Side-chain swaps in a nanobody against HPr

The surface this nanobody covers on the bacterial phosphocarrier protein HPr is made of two helical stretches and a few adjoining loop residues, with hydrophobic side chains set among charged and polar ones. All structures and binding verdicts here come from prediction, not measurement.

Target sequence: MERTVKILNESGLHARPAALLVKTASQFKSDIKIEFNGNTLNAKSIMNVMSMGLRKDDEIKLIIDGPDAEEAMKALVELIESKFNEA

Starting nanobody: QVQLQESGGGLVQPGSSLRLSCAASGFSFLLYNMHWVRQAPGKGPEWVSSIDPFEGTTNYATSVKGRFSISRDNPSKTLYLQMNSLRPEDSAVYYCARDTRIFEITTDPRELYRGQGTQVTVSS

Computed backbone of the complex, before any changes:
Amino acid sequence: MERTVKILNESGLHARPAALLVKTASQFKSDIKIEFNGNTLNAKSIMNVMSMGLRKDDEIKLIIDGPDAEEAMKALVELIESKFNEA
Amino acid sequence: QVQLQESGGGLVQPGSSLRLSCAASGFSFLLYNMHWVRQAPGKGPEWVSSIDPFEGTTNYATSVKGRFSISRDNPSKTLYLQMNSLRPEDSAVYYCARDTRIFEITTDPRELYRGQGTQVTVSS
């Protein structure tokens, strides 16, 4: 299951939104990966998520595979599109 | 669309226990703080308890602290309220409620999305 989403919050994926993304992804049994600029990284790893340096308007591809993949996709898309409850 | 359906209410004697359940749908349950709110006849709504989405941090109104326990099961999208040592003053309609924004918390019952409620009556 794959979906492209855009980073919408002004400060991008700094420490707080990165932590929220990792916490959310970690609630699911599915494998969750993020593809950006040809690199594919583990969404459940804070080190991986922080290392991507994602900024406002960057587009990422969520790649989710597993028994709860649909629920995981809905949650992660809602989190990102709500701008992690930031400006 | 957001739906919250409460169950588990009933008529019990003082000192009894009840467990309320709330089935949630139409939103990503795990992203929201969830609440129980109650309303007795002729009174305004009263916030009872809340639970955060991840670490399970719980908060309680002083009137129920030590007797009620809120919990949630994110995979089944279900919120629970375990009510022990029930008293006549606990009689009310109990509502499952959700905050309006992800990761936000409010204790103002007027700022919450509520379900239809389940009646709890405690009398001897």

Numbering runs sequentially along each chain, without an antibody scheme. One target stretch supplies L20, K23, T24 and Q27, the other E71, K74, A75, E78, L79 and S82, and the loops add F28, F84 and N85. The binder's CDR1 spans both stretches, CDR2 lies by the first, and CDR3 reaches from target L20 to N85. Each step compares one swap with the reference, meaning the best design so far.

1. In the model, L30Y leaves the binder about as sticky toward HPr as before. This CDR1 side chain rests against target Q27 and F28 either way. The variant adds hydrogen bonds to target Q27 from its backbone at position 30 and from framework N74, but they bring no clear gain, so the start remains the reference.

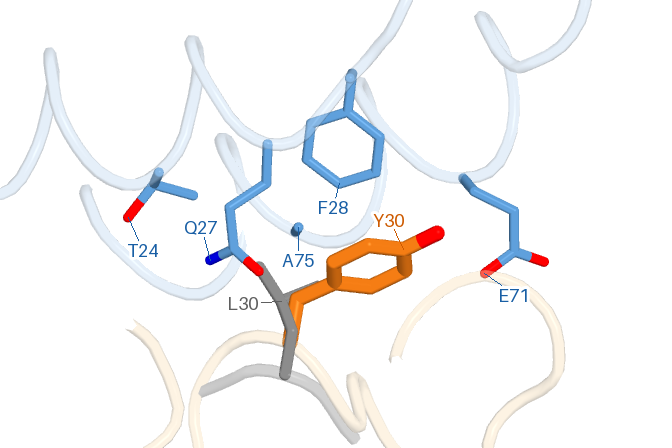
Binder swap L30Y, with the old side chain gray, the new one orange, and target T24, Q27, F28, E71 and A75 blue. Only one of the repeated predictions is pictured each time, with dashes for its possible hydrogen bonds; some don't hold up in repeat predictions, and the text doesn't count them.

2. The F54Q mutant looks like a setback in the prediction. In CDR2, F54 lies across target K23, T24 and Q27, whereas glutamine cannot be placed reliably. A flexible amide probably covers that helix face less well than a flat ring.

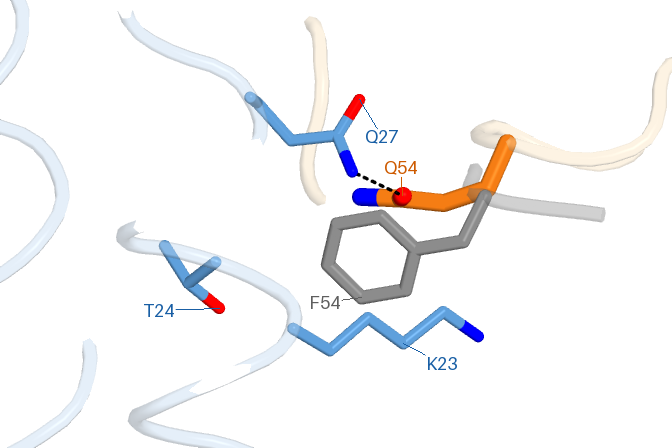
Binder swap F54Q beside target K23, T24 and Q27.

3. When L30V is modeled, the complex is stabilized. Valine keeps leucine's contacts with target Q27 and F28, and binder N74 gains a hydrogen bond to Q27. That bond also appears with tyrosine, so it is unlikely to be the whole explanation; the compact side chain may simply fit better. L30V joins the reference.

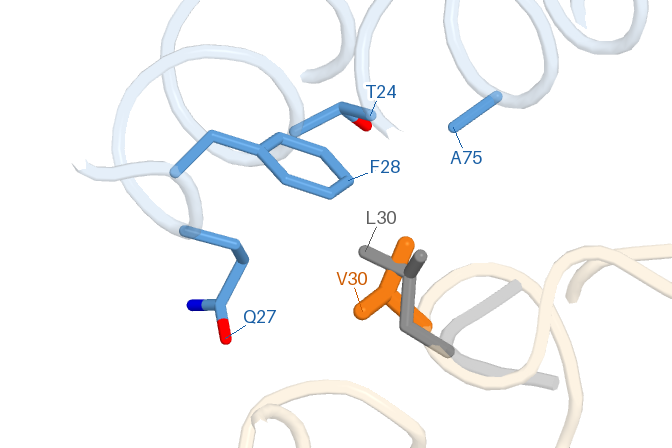
Binder swap L30V beside target T24, Q27, F28 and A75.

4. S28Y is predicted to make the binder far less sticky. The CDR1 serine sits against target A75 and hydrogen bonds to E78, while tyrosine has no dependable placement. The likely trouble is too much bulk so close to the helix.

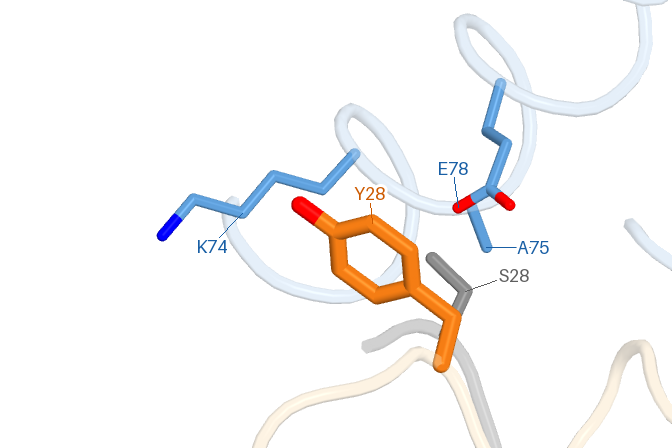
Binder swap S28Y near target K74, A75 and E78.

5. Honestly, the modeled L31W mutant looks like a big loss. Binder L31, in CDR1, nestles among target T24, A75, E78 and L79, touching both helical stretches. The model leaves tryptophan's position uncertain, and a space that suits leucine may well be too tight for a double ring.

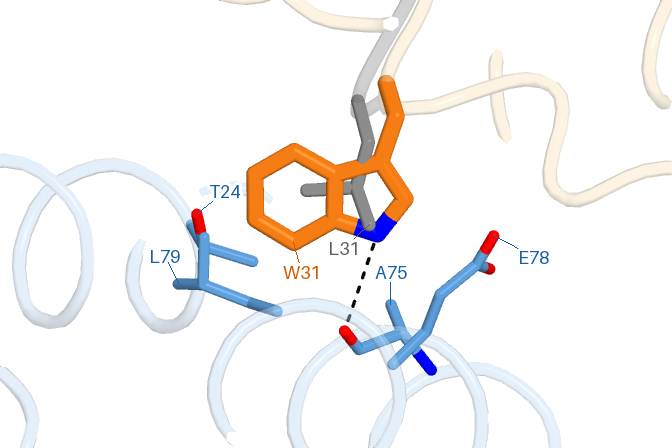
Binder swap L31W among target T24, A75, E78 and L79.

6. With S28D modeled, the complex is strongly destabilized. No trustworthy arrangement replaces serine's contacts with target A75 and E78. Aspartate is fairly small, so charge is the more plausible culprit: it replaces a hydrogen bond donor with a carboxylate right beside the acidic E78.

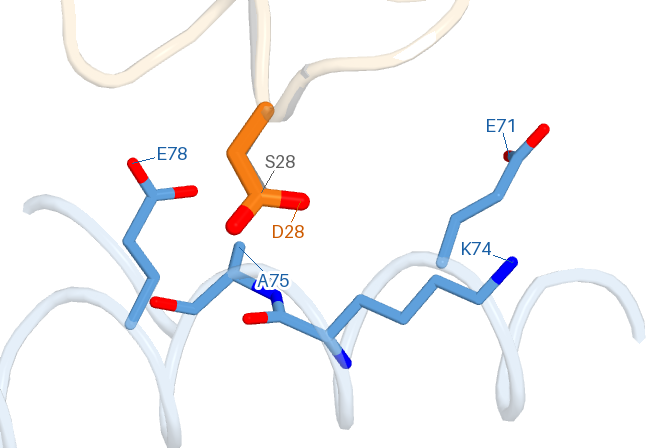
Binder swap S28D, laid onto the earlier design's pose, with target E71, K74, A75 and E78.

7. By the calculation, I102T renders the binder less sticky. In CDR3, I102 presses against target L79 and N85, and its backbone hydrogen bonds to N85. Threonine keeps the backbone bond but loses the packing, which suggests that the hydrophobic side chain contributes in its own right.

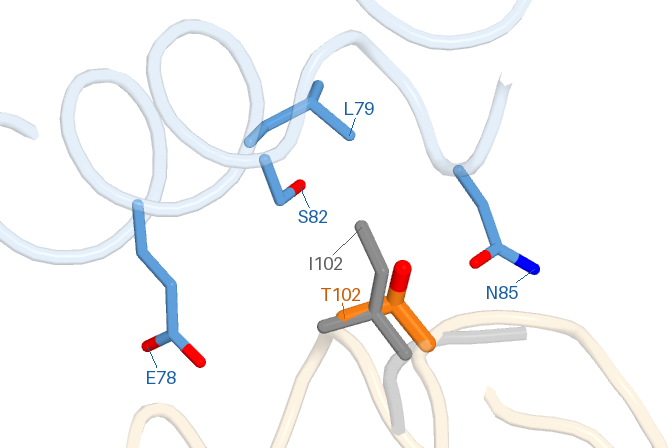
Binder swap I102T with target E78, L79, S82 and N85.

8. The I102Q mutant looks like a major predicted setback. Where isoleucine meets target L79 and N85, glutamine has no well-defined position, so even the backbone bond cannot be counted on. Taken with threonine, this points to a preference for a nonpolar side chain here.

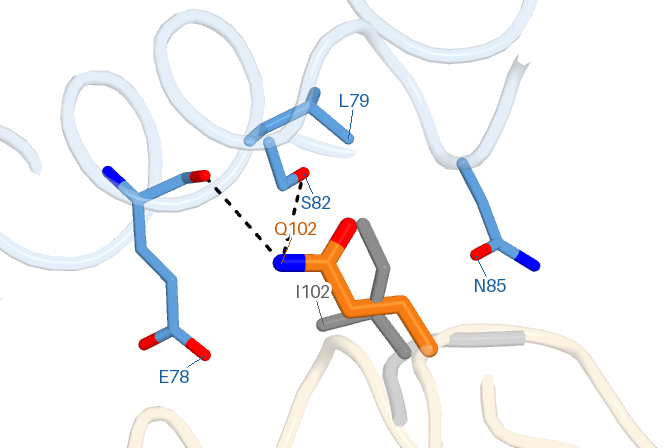
Binder swap I102Q with target E78, L79, S82 and N85.

9. Modeling F54D gives a less stable complex. Aspartate forms a salt bridge with target K23, but gives up the ring's contact with K23, T24 and Q27. Charges at a protein surface are already well served by water, so pairing them probably repays only part of the lost packing.

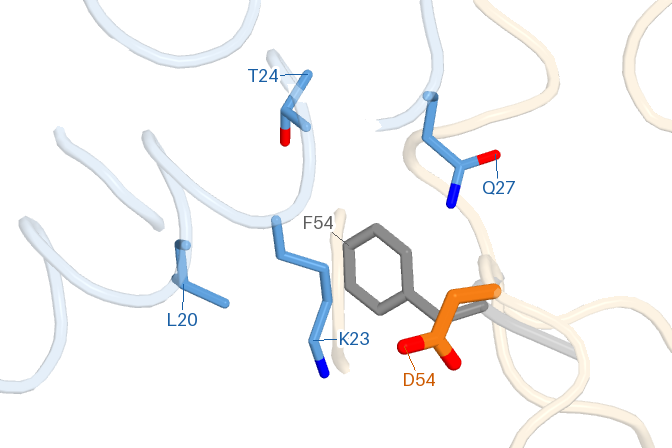
Binder swap F54D beside target L20, K23, T24 and Q27.

10. S28R leaves the binder much less sticky in the prediction. Arginine could in principle pair with target E78, yet the model settles on no clear geometry to replace serine's hold on A75 and E78. As with tyrosine, size seems to be the obstacle.

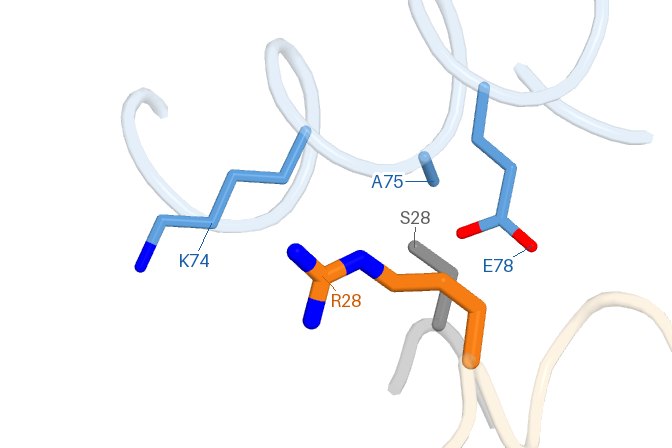
Binder swap S28R near target K74, A75 and E78.

11. The F54N mutant looks like a move backward in the model. Asparagine only grazes target K23, T24 and Q27, the residues that phenylalanine covers. It is presumably too short and polar to stand in for the ring.

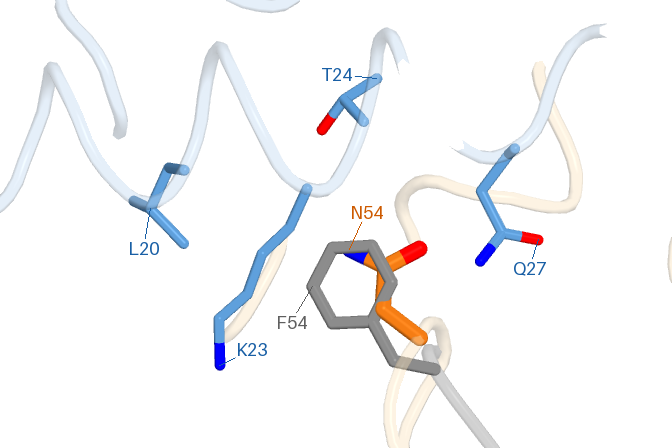
Binder swap F54N beside target L20, K23, T24 and Q27.

12. When I105R is modeled, the complex gains stability. Neither residue at this CDR3 position makes a lasting contact with HPr, so the contacts do not explain the result. An effect on loop shape or longer-range electrostatics is only a guess. The reference now carries L30V and I105R.

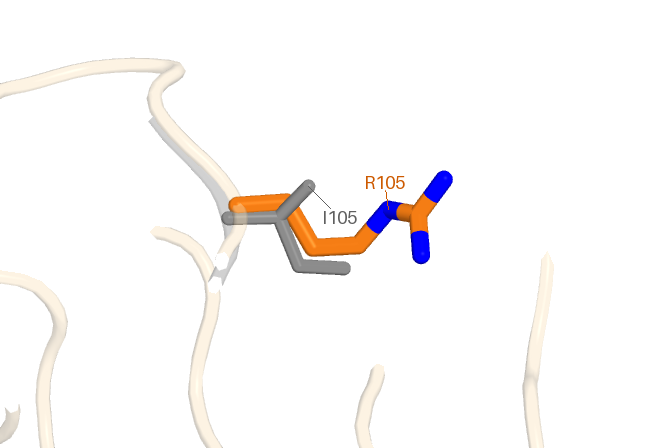
Binder swap I105R, with no target residue close enough to be drawn.

13. F103L is predicted to render the binder stickier. In CDR3, phenylalanine contacts target L20 and L79; leucine keeps L20 and meets N85 in place of L79. Neighboring binder I102 also gains contact with target E78, so the smaller side chain may let the loop settle more snugly. F103L is carried forward too.

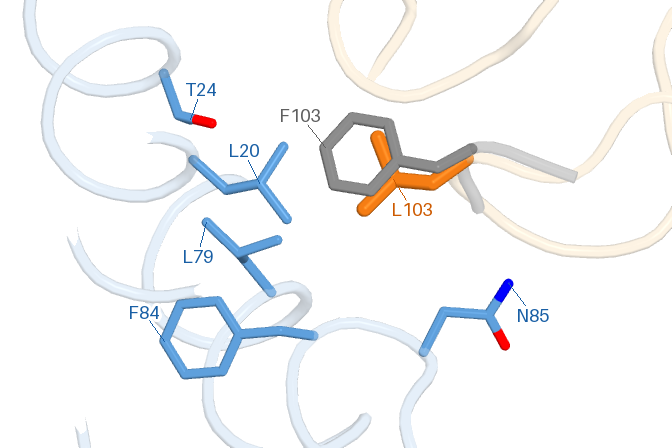
Binder swap F103L among target L20, T24, L79, F84 and N85.

14. Frankly, the computed Y32K mutant looks far worse. The CDR1 tyrosine's hydrogen bond to target E78 becomes a salt bridge, while binder L103 loses its contact with target N85. Perhaps the rigid ring helps organize the binding loops in a way that flexible lysine cannot.

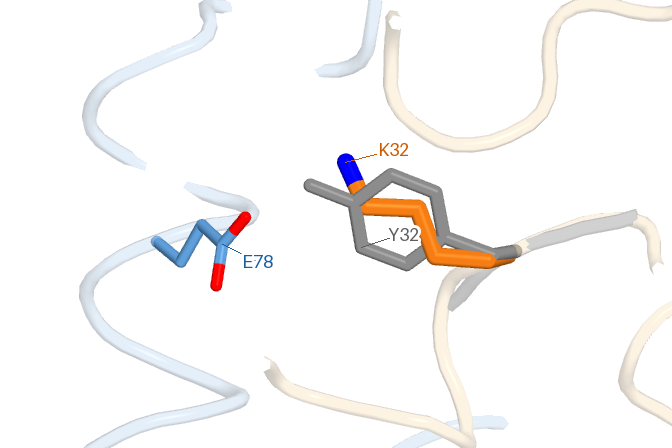
Binder swap Y32K next to target E78.

15. With F54S, the modeled complex is destabilized. Instead of covering target K23, T24 and Q27, serine just brushes K23 and Q27, and binder L31 loses touch with target T24. As with the other polar replacements, missing ring surface is the likely cause.

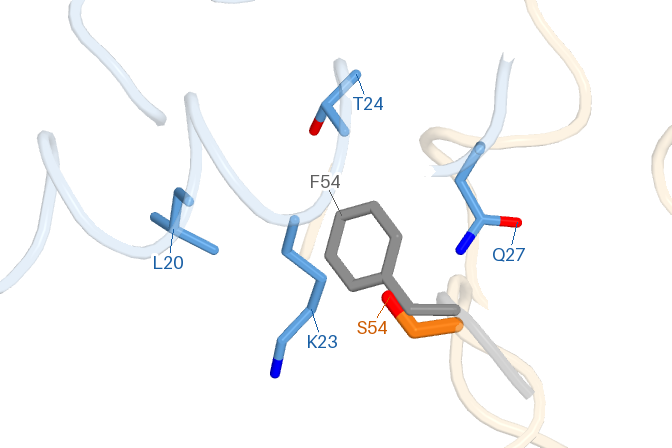
Binder swap F54S beside target L20, K23, T24 and Q27.

16. In the prediction, G56N makes the binder neither noticeably more nor less sticky. The CDR2 glycine has no persistent contact with HPr, and asparagine only skims target K23, while binder F54 loses contact with target T24. The reference keeps glycine.

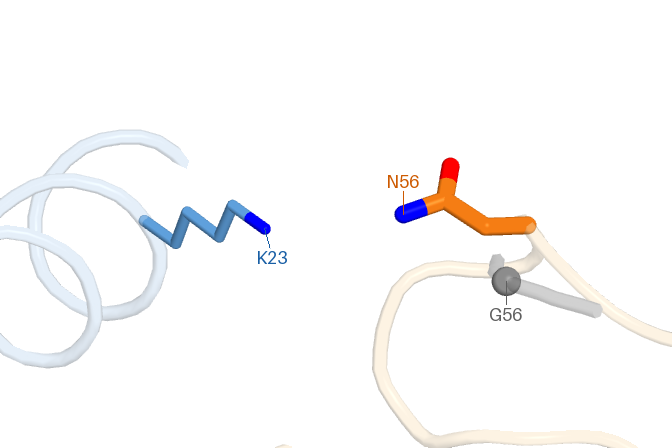
Binder swap G56N next to target K23.

17. S28Y, now tried with I105R and F103L in place, again looks like a large predicted loss. Serine still engages target A75 and E78, and tyrosine's placement is still unresolved. The CDR3 swaps apparently do nothing to make room in CDR1.

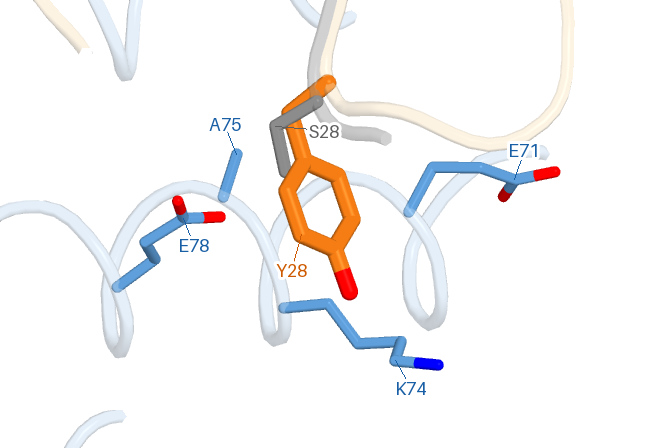
Binder swap S28Y near target E71, K74, A75 and E78.

18. When S28N is modeled, the complex is essentially unaffected. Asparagine preserves serine's contact with target A75 and hydrogen bond to E78, and also leans on K74 and bonds to its backbone. Binder F54 picks up target L20 as well. A small, neutral donor seems acceptable here, but the extra contacts give no clear advantage, so serine stays.

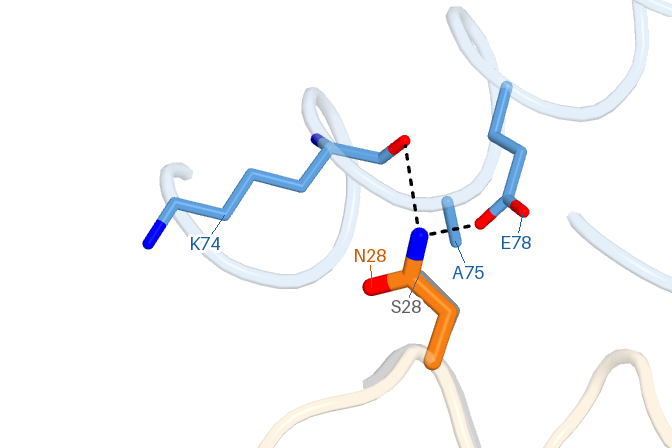
Binder swap S28N near target K74, A75 and E78.

19. Y32A is computed to render the binder far less sticky. The hydrogen bond to target E78 disappears, alanine offers no stable contact in return, and binder L31 also loses its packing against E78. Together with the lysine result, this suggests that tyrosine both bonds to the target and supports nearby contacts.

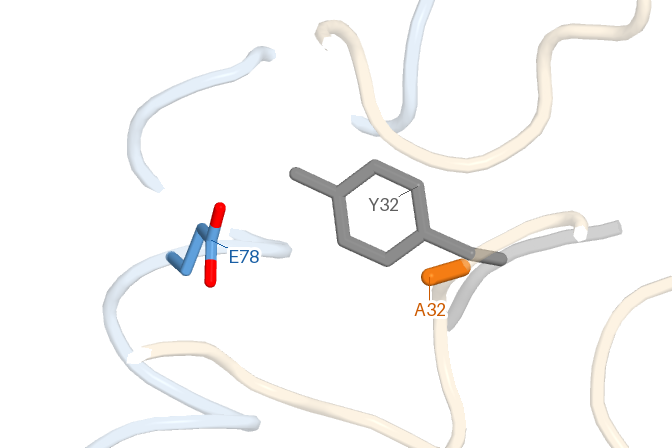
Binder swap Y32A next to target E78.

The best design overall combines L30V, I105R and F103L. It is predicted to bind far better than the start, with moderate confidence in the modeled interface.

Final nanobody: QVQLQESGGGLVQPGSSLRLSCAASGFSFVLYNMHWVRQAPGKGPEWVSSIDPFEGTTNYATSVKGRFSISRDNPSKTLYLQMNSLRPEDSAVYYCARDTRILERTTDPRELYRGQGTQVTVSS

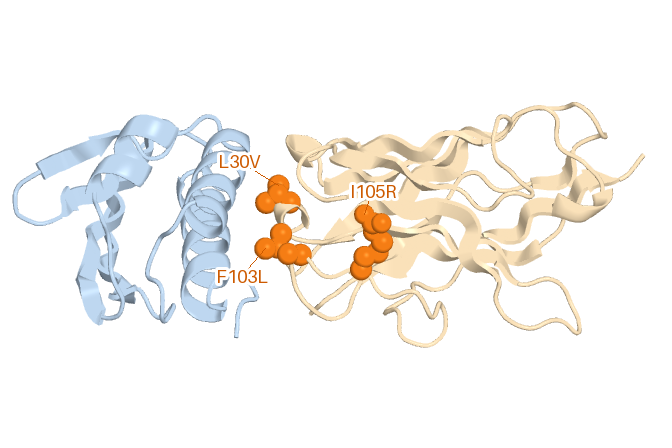
The whole final complex, with the target pale blue, the binder pale orange, and side chains that differ from the start as orange spheres.

So what does HPr want from a binder? Around target A75, E78 and L79, the predictions favor a closely fitting CDR1: a small, neutral hydrogen bond donor at binder position 28 (serine or asparagine), leucine at 31 and tyrosine at 32. On the other helical stretch, they favor binder F54 lying across target K23, T24 and Q27, with a compact valine at binder position 30 against target Q27 and F28.

In CDR3, they favor aliphatic side chains, with I102 against target E78, L79 and S82 and L103 against target L20 and N85. Arginine is preferred to isoleucine at 105, for unclear reasons. The final model also links binder N74, K77 and R101 to target Q27, E71 and N85, respectively, though no swap tests those three positions.

The predictions argue against bulk or negative charge at binder position 28, tryptophan at 31, lysine or alanine at 32, and polar replacements at 54 or 102. They also disfavor trading an aromatic residue for a salt bridge, which weakens modeled binding at both 32 and 54.